The sulfur carrier subunit of bacterial molybdopterin synthase presents a binder with a mixed chemical problem. At the site considered here, hydrophobic strand residues lie beside a proline- and serine-containing loop and a helical arginine, so a nanobody must cover nonpolar surface while accommodating polar groups.

Target sequence: MLEVLAMLITVQIPSSLRAECGGSAQLEVSAENVQQALDELQRTQPQLYRNVCDETGSLRKHMNLFVNESLLNRRDGPQTELRSGDTLFIMTAVSGG

Starting nanobody: QVQLQESGGGLVQAGGSLRLSCAASGRTISDYSMGWFRQAPGKEREFVATVSISGSSTVYADFVKGRFTLSRDNAKNMVYLQMNSLKPEDTAVYYCGASEFEKPIAIEGLYEYWGQGTQVTVSS

Predicted complex (target, then binder):
């Protein structure tokens, strides 16, 4: 196998959650799909992760994920493939607006 | 929880100008990127302009073509859209939106808070 780094993904953090990851507006993770990105956050940013996913590993009902410009489907979203340079947005679901 | 209220809409002749205002309350806009979108009858809401949290980036939709100017005044908790050289095609309800992301730009879903809208009608 070539010594190729895994896909470097930028994770954008909304201002309301930045305290949970040391004040960072964005993080870099190595992942080939959304589920791997979430797994990496669980390992490296556990406080942020708990706000995003519940104890079963499912995305909390008040959270949404975007990859680049697309809202991810909760059912199939975790399998979404990621490429180097992609951006994952973590945001609160807007149920009232 | 920021609340947004647009004002300044109305009826104007083609070629005229209007200045839209967006007043924010509940929270300071200094933590938000601020944008304007519009929706004409029977159409989807479309991006008009946005300014980043830091104020370092202002982006306009291509159809603006220099006719509109977006500005933010964090001290007054206000956002303004100066609209010049108005055309009948600019007729729409204009919405102010706020996003916790630095560069949401034209991605409507990244704006978490919205005003009720203000009607702009441009007659020929």
């Amino acid at each position: 196998m070539l010594e190729v780094l895994a896909m470097l993904i930028t994770v954008q953090i909304p201002s309301s959650l930045r305290a949970e990851c040391g004040g960072s507006a964005q993080l870099e993770v190595s992942a080939e799909n959304v589920q791997q990105a979430l797994d990496e956050l669980q390992r490296t940013q556990p406080q942020l992760y708990r706000n995003v996913c519940d104890e079963t590993g499912s995305l909390r009902k008040h959270m949404n994920l975007f990859v680049n410009e697309s809202l991810l489907n909760r059912r199939d979203g975790p399998q979404t493939e990621l490429r180097s340079g992609d951006t994952l947005f973590i945001m609160t679901a807007v149920s009232g607006g | 929880q920021v609340q947004l209220q647009e004002s300044g809409g109305g009826l104007v002749q083609a070629g005229g100008s209007l200045r839209l205002s967006c007043a924010a309350s509940g929270r300071t806009i200094s933590d938000y990127s601020m944008g304007w979108f519009r929706q004409a009858p029977g159409k989807e809401r479309e991006f008009v302009a946005t300014v980043s949290i830091s104020g370092s980036s202002t982006v306009y939709a291509d159809f603006v073509k220099g006719r509109f100017t977006l500005s933010r005044d964090n001290a007054k908790n206000m956002v303004y859209l100066q609209m010049n050289s108005l055309k009948p095609e600019d007729t729409a309800v204009y919405y102010c939106g706020a996003s916790e992301f630095e560069k949401p730009i034209a991605i409507e879903g990244l704006y978490e808070y919205w005003g009720q809208g203000t009607q702009v009608t441009v007659s020929s």

All structures and outcomes below come from computation, not from measurement. Residues are numbered sequentially along each chain, without an antibody numbering scheme. Each candidate makes replacements in the binder and is compared with the baseline, the best design so far.

## Candidate 1

Consider p.Gly109Ala, at a CDR3 glycine that grazes target Phe66 and Met91. Relative to the baseline, predicted affinity is lowered. No reliable pose emerges. Glycine may permit a close approach or backbone conformation that even a methyl group disturbs.

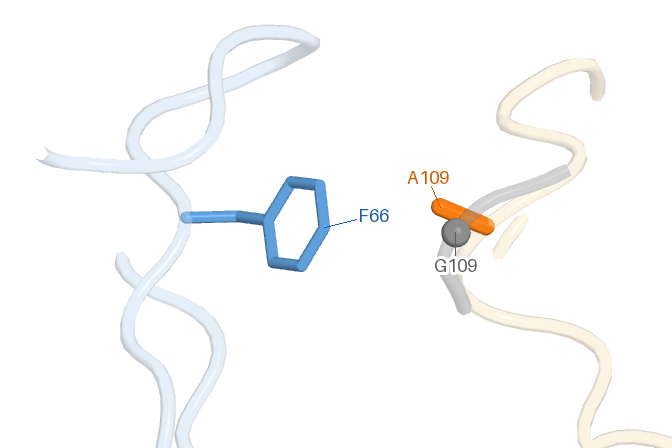
The p.Gly109Ala site beside target Phe66, with the old residue gray, the new orange and the target blue. Each close-up shows one of several predicted models, with close polar atoms joined by dashes; the description keeps to bonds found in a majority of the models.

## Candidate 2

In p.Tyr32Leu + p.Lys103Ile, neither original residue, in CDR1 and CDR3 respectively, touches the target consistently. The pair is predicted to bind better and becomes the baseline. Ile103 now rests against target Phe89, Leu32 makes no lasting contact, and binder Glu100 loses a hydrogen bond to target Ser15. The added hydrophobic packing is a plausible cause, although neither replacement is tested alone.

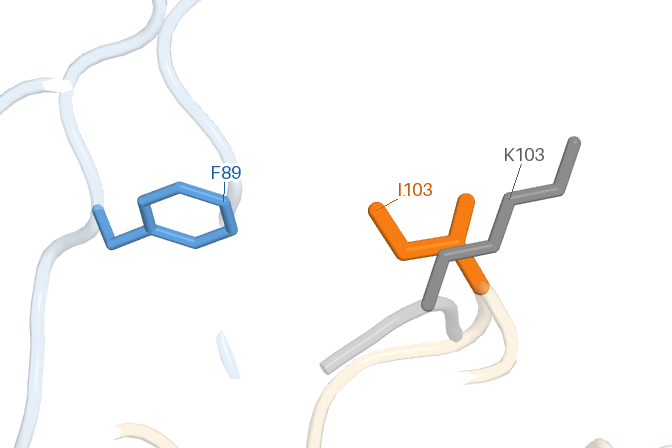
The p.Lys103Ile replacement beside target Phe89.

## Candidate 3

The replacement p.Gly109Leu puts a large side chain where glycine skims target Phe66 and Met91. Incorporating it is expected to reduce affinity, so the baseline stays. Leucine touches those residues just as lightly, and the pose shifts. Binder Glu102 and Ile103 gain backbone hydrogen bonds to target Gln12. Binder Glu100 regains its bond to the Ser15 side chain but loses packing on target Pro14 and bonds to the Ser15 and Ser16 backbone. The bulk apparently displaces CDR3.

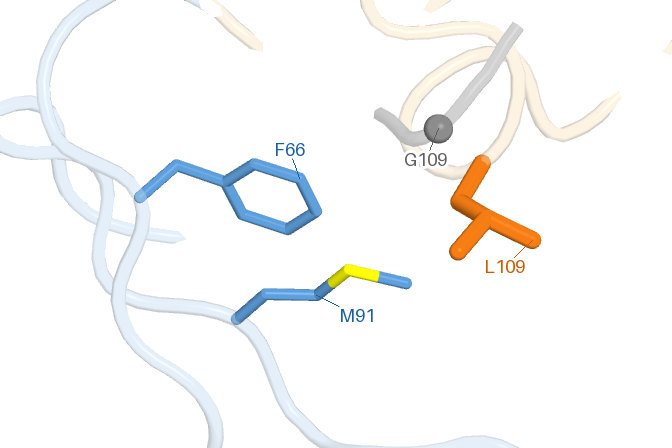
The p.Gly109Leu replacement with target Phe66 and Met91.

## Candidate 4

The pair p.Asp31Tyr + p.Gly109Ile alters the same glycine and a CDR1 aspartate whose backbone hydrogen-bonds to target Ser15. In the model, it seems strongly unfavorable to binding. The binder cannot be placed with confidence. This fits a preference for glycine at 109, though the tyrosine may contribute.

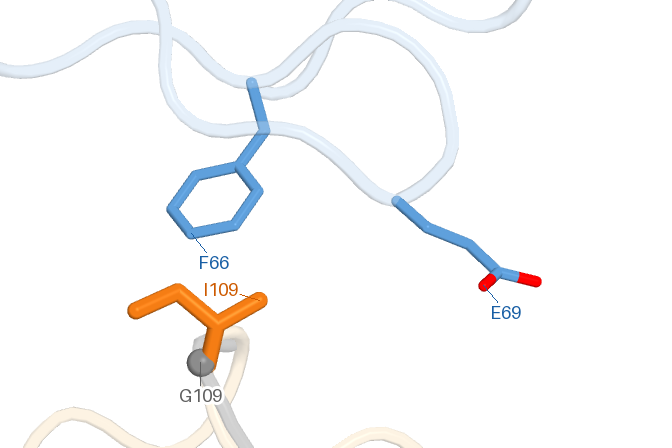
The p.Gly109Ile replacement laid onto the baseline pose, near target Phe66 and Glu69.

## Candidate 5

Consider p.Glu100Ile. This CDR3 glutamate packs against target Pro14, hydrogen-bonds to Ser16, and uses its backbone to bond with Ser15 and Arg18. Predicted affinity is greatly lowered, and no dependable pose remains. Isoleucine branches right next to the main chain and may crowd the target loop where those backbone bonds form.

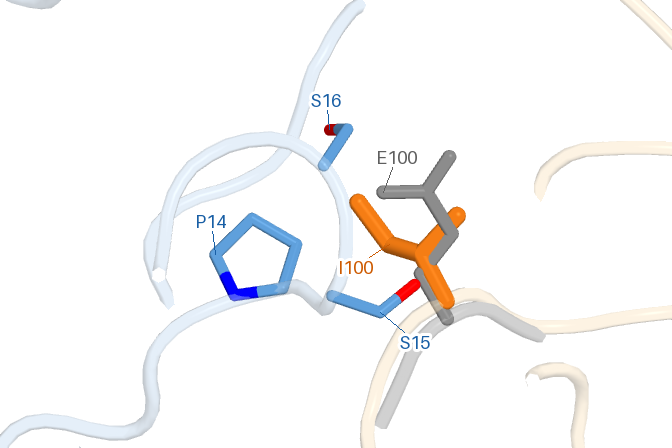
The p.Glu100Ile replacement on the baseline pose, with target Pro14, Ser15 and Ser16.

## Candidate 6

In p.Gly109Tyr + p.Leu110Gln, the glycine changes along with its neighbor, a leucine lying against target Phe66 and Phe89. Relative to the baseline, this candidate is predicted to bind far worse. Its placement is uncertain. A polar amide probably suits those aromatic rings poorly, and tyrosine may add crowding.

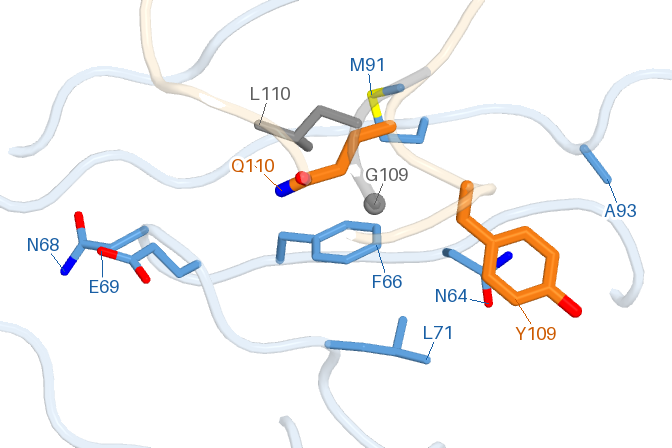
The p.Gly109Tyr + p.Leu110Gln pair amid target residues including Phe66, Glu69 and Met91.

## Candidate 7

The pair p.Asp31Glu + p.Tyr113Asn lengthens the residue whose backbone bonds to target Ser15 and removes a CDR3 ring resting on target Val94. Incorporating it leaves computed affinity about the same, and the baseline is kept. Glu31 only brushes Ser15, and Asn113 has no stable contact. Meanwhile, binder Glu100 gains a hydrogen bond to Ser15 and binder Ile103 reaches target Gln12, so gains may offset losses.

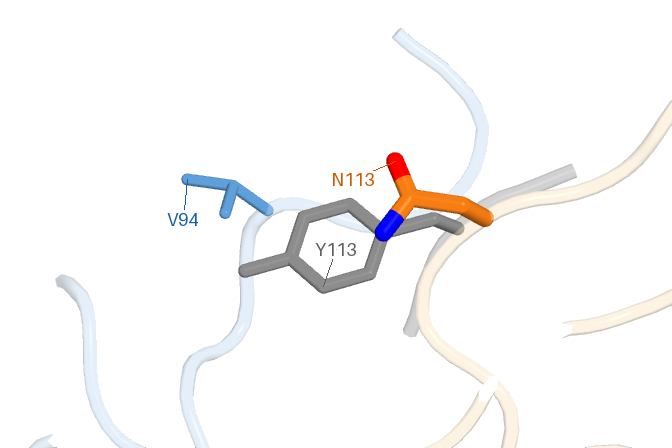
The p.Tyr113Asn replacement beside target Val94.

## Candidate 8

In p.Phe101Ile + p.Leu110Tyr, the original CDR3 phenylalanine contacts target Gln12, Ile13, Pro14, Phe89 and Met91, while the leucine covers Phe66 and Phe89. The combination appears highly unfavorable to predicted binding and yields no trustworthy pose. Isoleucine may fail to span the ring's footprint, and tyrosine may overfill the leucine's space.

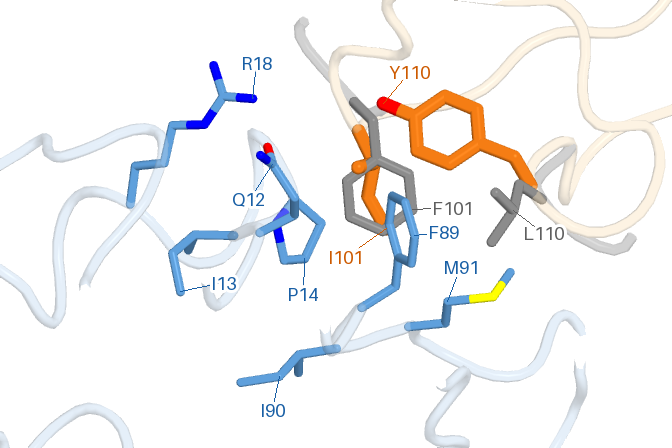
The p.Phe101Ile + p.Leu110Tyr pair on the baseline pose, near target Gln12, Pro14, Phe89 and Met91.

## Candidate 9

Consider p.Phe101Trp + p.Glu112Ser, which enlarges that same ring and shortens a CDR3 glutamate lying along target Met91 and Val94. Modelled affinity falls steeply, with no well-defined complex. Either an oversized ring or lost packing at 112 could be responsible.

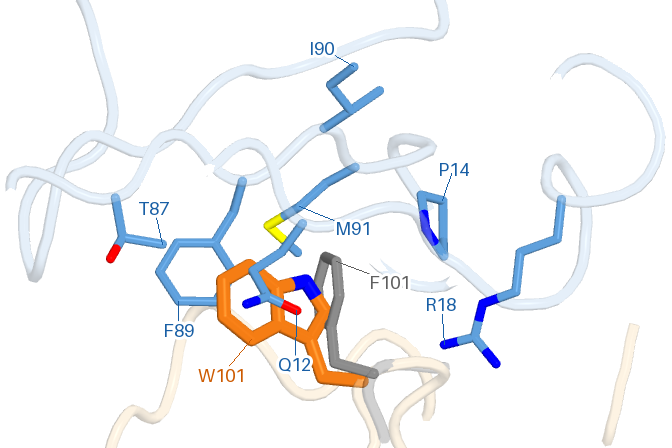
The p.Phe101Trp replacement overlaid on the baseline pose, near target Gln12, Pro14, Phe89 and Met91.

## Candidate 10

The pair p.Arg27Leu + p.Glu100Trp replaces a CDR1 arginine hydrogen-bonded to target Ser15 and the glutamate facing target Pro14, Ser15, Ser16 and Arg18. It is expected to bind much worse than the baseline. No convincing pose is found. Tryptophan may be too bulky beside this loop, but its effect cannot be separated from the arginine's removal.

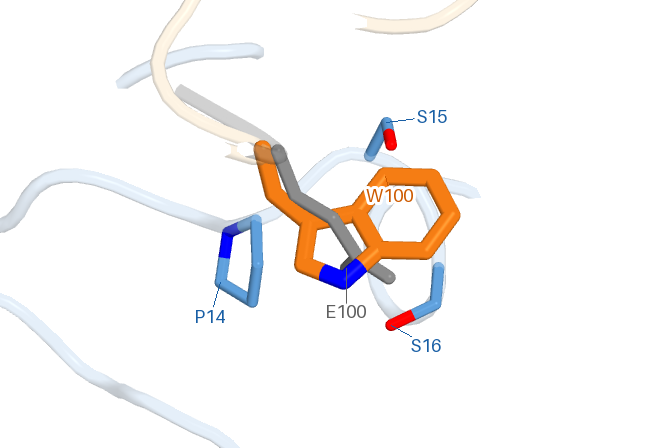
The p.Glu100Trp replacement on the baseline pose, beside target Pro14, Ser15 and Ser16.

## Candidate 11

With p.Gly109Leu + p.Leu110Asn, the glycine near target Met91 grows, and the leucine on target Phe66 and Phe89 turns polar. Incorporating both sharply reduces predicted affinity and leaves the pose unresolved. Leucine at 109 is already unfavorable alone, and the larger drop here suggests a further cost from losing hydrophobic contact at 110.

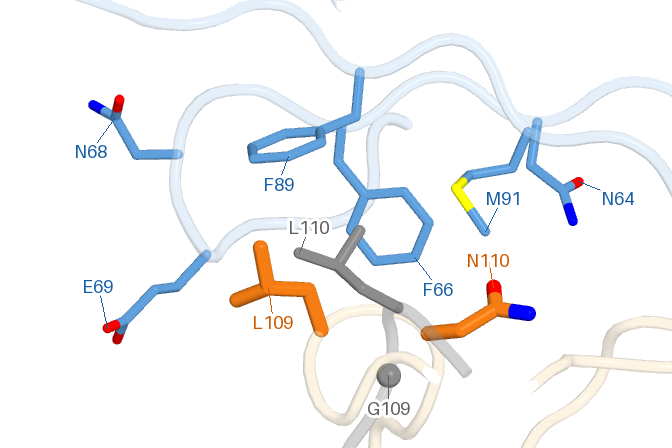
The p.Gly109Leu + p.Leu110Asn pair with target residues including Phe66, Phe89 and Met91.

## Candidate 12

In p.Leu110Ile + p.Tyr113Leu, aliphatic residues replace the leucine on target Phe66 and Phe89 and the tyrosine on target Val94. This seems very unfavorable to modelled binding, and no contacts can be assigned reliably. Because candidate 7 tolerates losing Tyr113, suspicion falls on the altered branching at 110, though this remains an inference.

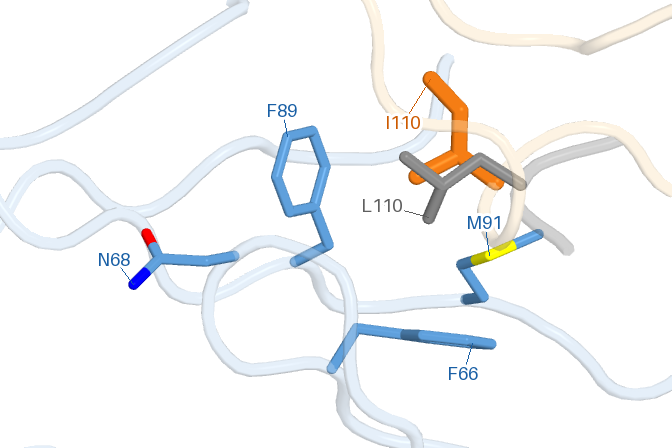
The p.Leu110Ile replacement with target Phe66, Asn68, Phe89 and Met91.

## Candidate 13

Consider p.Phe101Asn + p.Gly109Ala, affecting the ring that spans target Pro14 and Phe89 and the glycine near target Phe66. Computed affinity is much lower, and the binder has no clear placement. Alanine at 109 is detrimental by itself, and exchanging a broad nonpolar ring for a small amide probably compounds the loss.

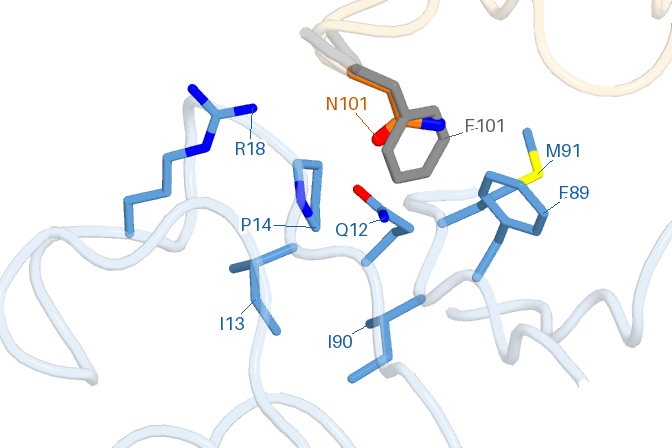
The p.Phe101Asn replacement on the baseline pose, near target Gln12, Pro14, Phe89 and Met91.

## Candidate 14

The replacement p.Leu110Met exchanges the leucine on target Phe66 and Phe89 for a longer, unbranched residue. Relative to the baseline, it is predicted to bind worse. Methionine keeps both contacts and adds target Met91, so the contacts do not explain the result. Immobilizing a more flexible side chain may carry a cost.

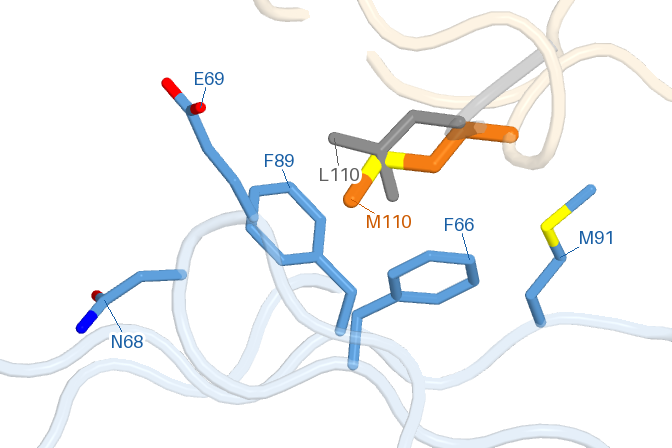
The p.Leu110Met replacement among target residues including Phe66, Phe89 and Met91.

## Candidate 15

The pair p.Ile53Ala + p.Glu100Asp trims a CDR2 isoleucine that grazes target Arg18 and shortens the glutamate against the target's Pro14 to Ser16 loop. Incorporating it greatly boosts predicted affinity, and it succeeds candidate 2 as the baseline. Ala53 has no persistent contact. Asp100 packs against target Pro14 and Ser15, hydrogen-bonds to Ser15 but no longer Ser16, and keeps the backbone bond to Arg18. Binder Glu102 and Ile103 gain packing on target Ala25 and Gln12 respectively, while binder Phe101 leaves target Met91. A shorter residue may seat CDR3 better, but either replacement could contribute.

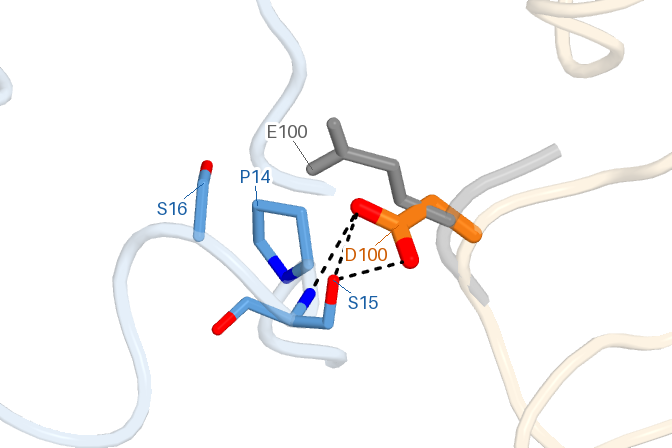
The p.Glu100Asp replacement with target Pro14, Ser15 and Ser16.

## Candidate 16

The replacement p.Asp100Ala removes the carboxylate from the residue now engaging target Pro14, Ser15 and Arg18. Placed in the baseline, it appears favorable to predicted binding and is retained. Ala100 touches target Pro14 and Met91, and its backbone hydrogen-bonds to Ser15 and Arg18. Binder Phe101 and Leu110 both gain packing on Met91, and the binder's Asp31 backbone bonds to Arg18. The charge is evidently dispensable, and a small side chain probably lets the surfaces fit more closely.

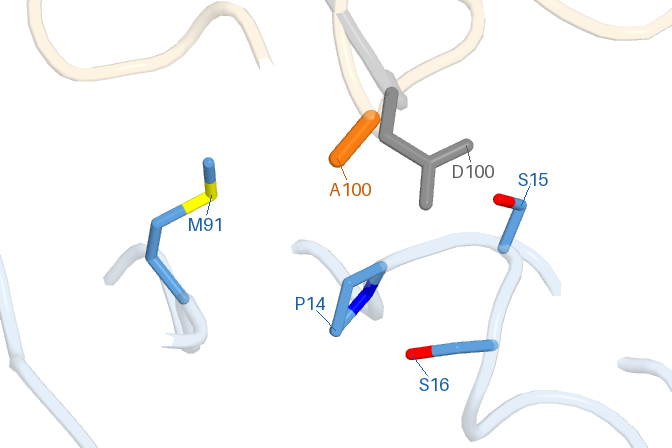
The p.Asp100Ala replacement with target Pro14, Ser15, Ser16 and Met91.

## Reading the interface

Candidate 16 is the best design overall and is predicted to bind far better than the starting nanobody. It carries p.Tyr32Leu + p.Ile53Ala + p.Glu100Ala + p.Lys103Ile.

Final sequence: QVQLQESGGGLVQAGGSLRLSCAASGRTISDLSMGWFRQAPGKEREFVATVSASGSSTVYADFVKGRFTLSRDNAKNMVYLQMNSLKPEDTAVYYCGASAFEIPIAIEGLYEYWGQGTQVTVSS

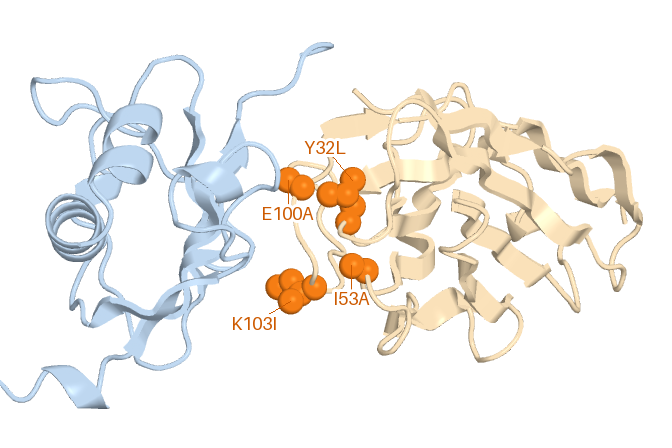
The final complex, with the target pale blue, the binder pale orange and side chains that differ from the start as orange spheres.

The predictions favor a CDR3 that covers the target's strands with closely fitting hydrophobic side chains. In the confidently modelled final complex, binder Phe101 bridges the Gln12 to Pro14 stretch and target Phe89 and Met91, while binder Leu110 covers target Phe66, Phe89 and Met91. Binder Ile103 and Ile105 extend the packing on Phe89, and binder Ile107 meets target Glu69. Acidic residues supply polar contacts around this core: binder Asp31 and Glu102 form salt bridges with target Arg18, and binder Glu112 lies on target Met91 and Val94 while hydrogen-bonding to Thr92.

Elsewhere, the predictions favor small residues: alanine at binder position 100, where the backbone does the hydrogen bonding, and glycine at 109. They argue against bulky or β-branched residues at 100, any added side chain at 109, and exchanging Leu110 even for methionine. Phenylalanine is also the favored choice at 101, although its alternatives appear only alongside other replacements.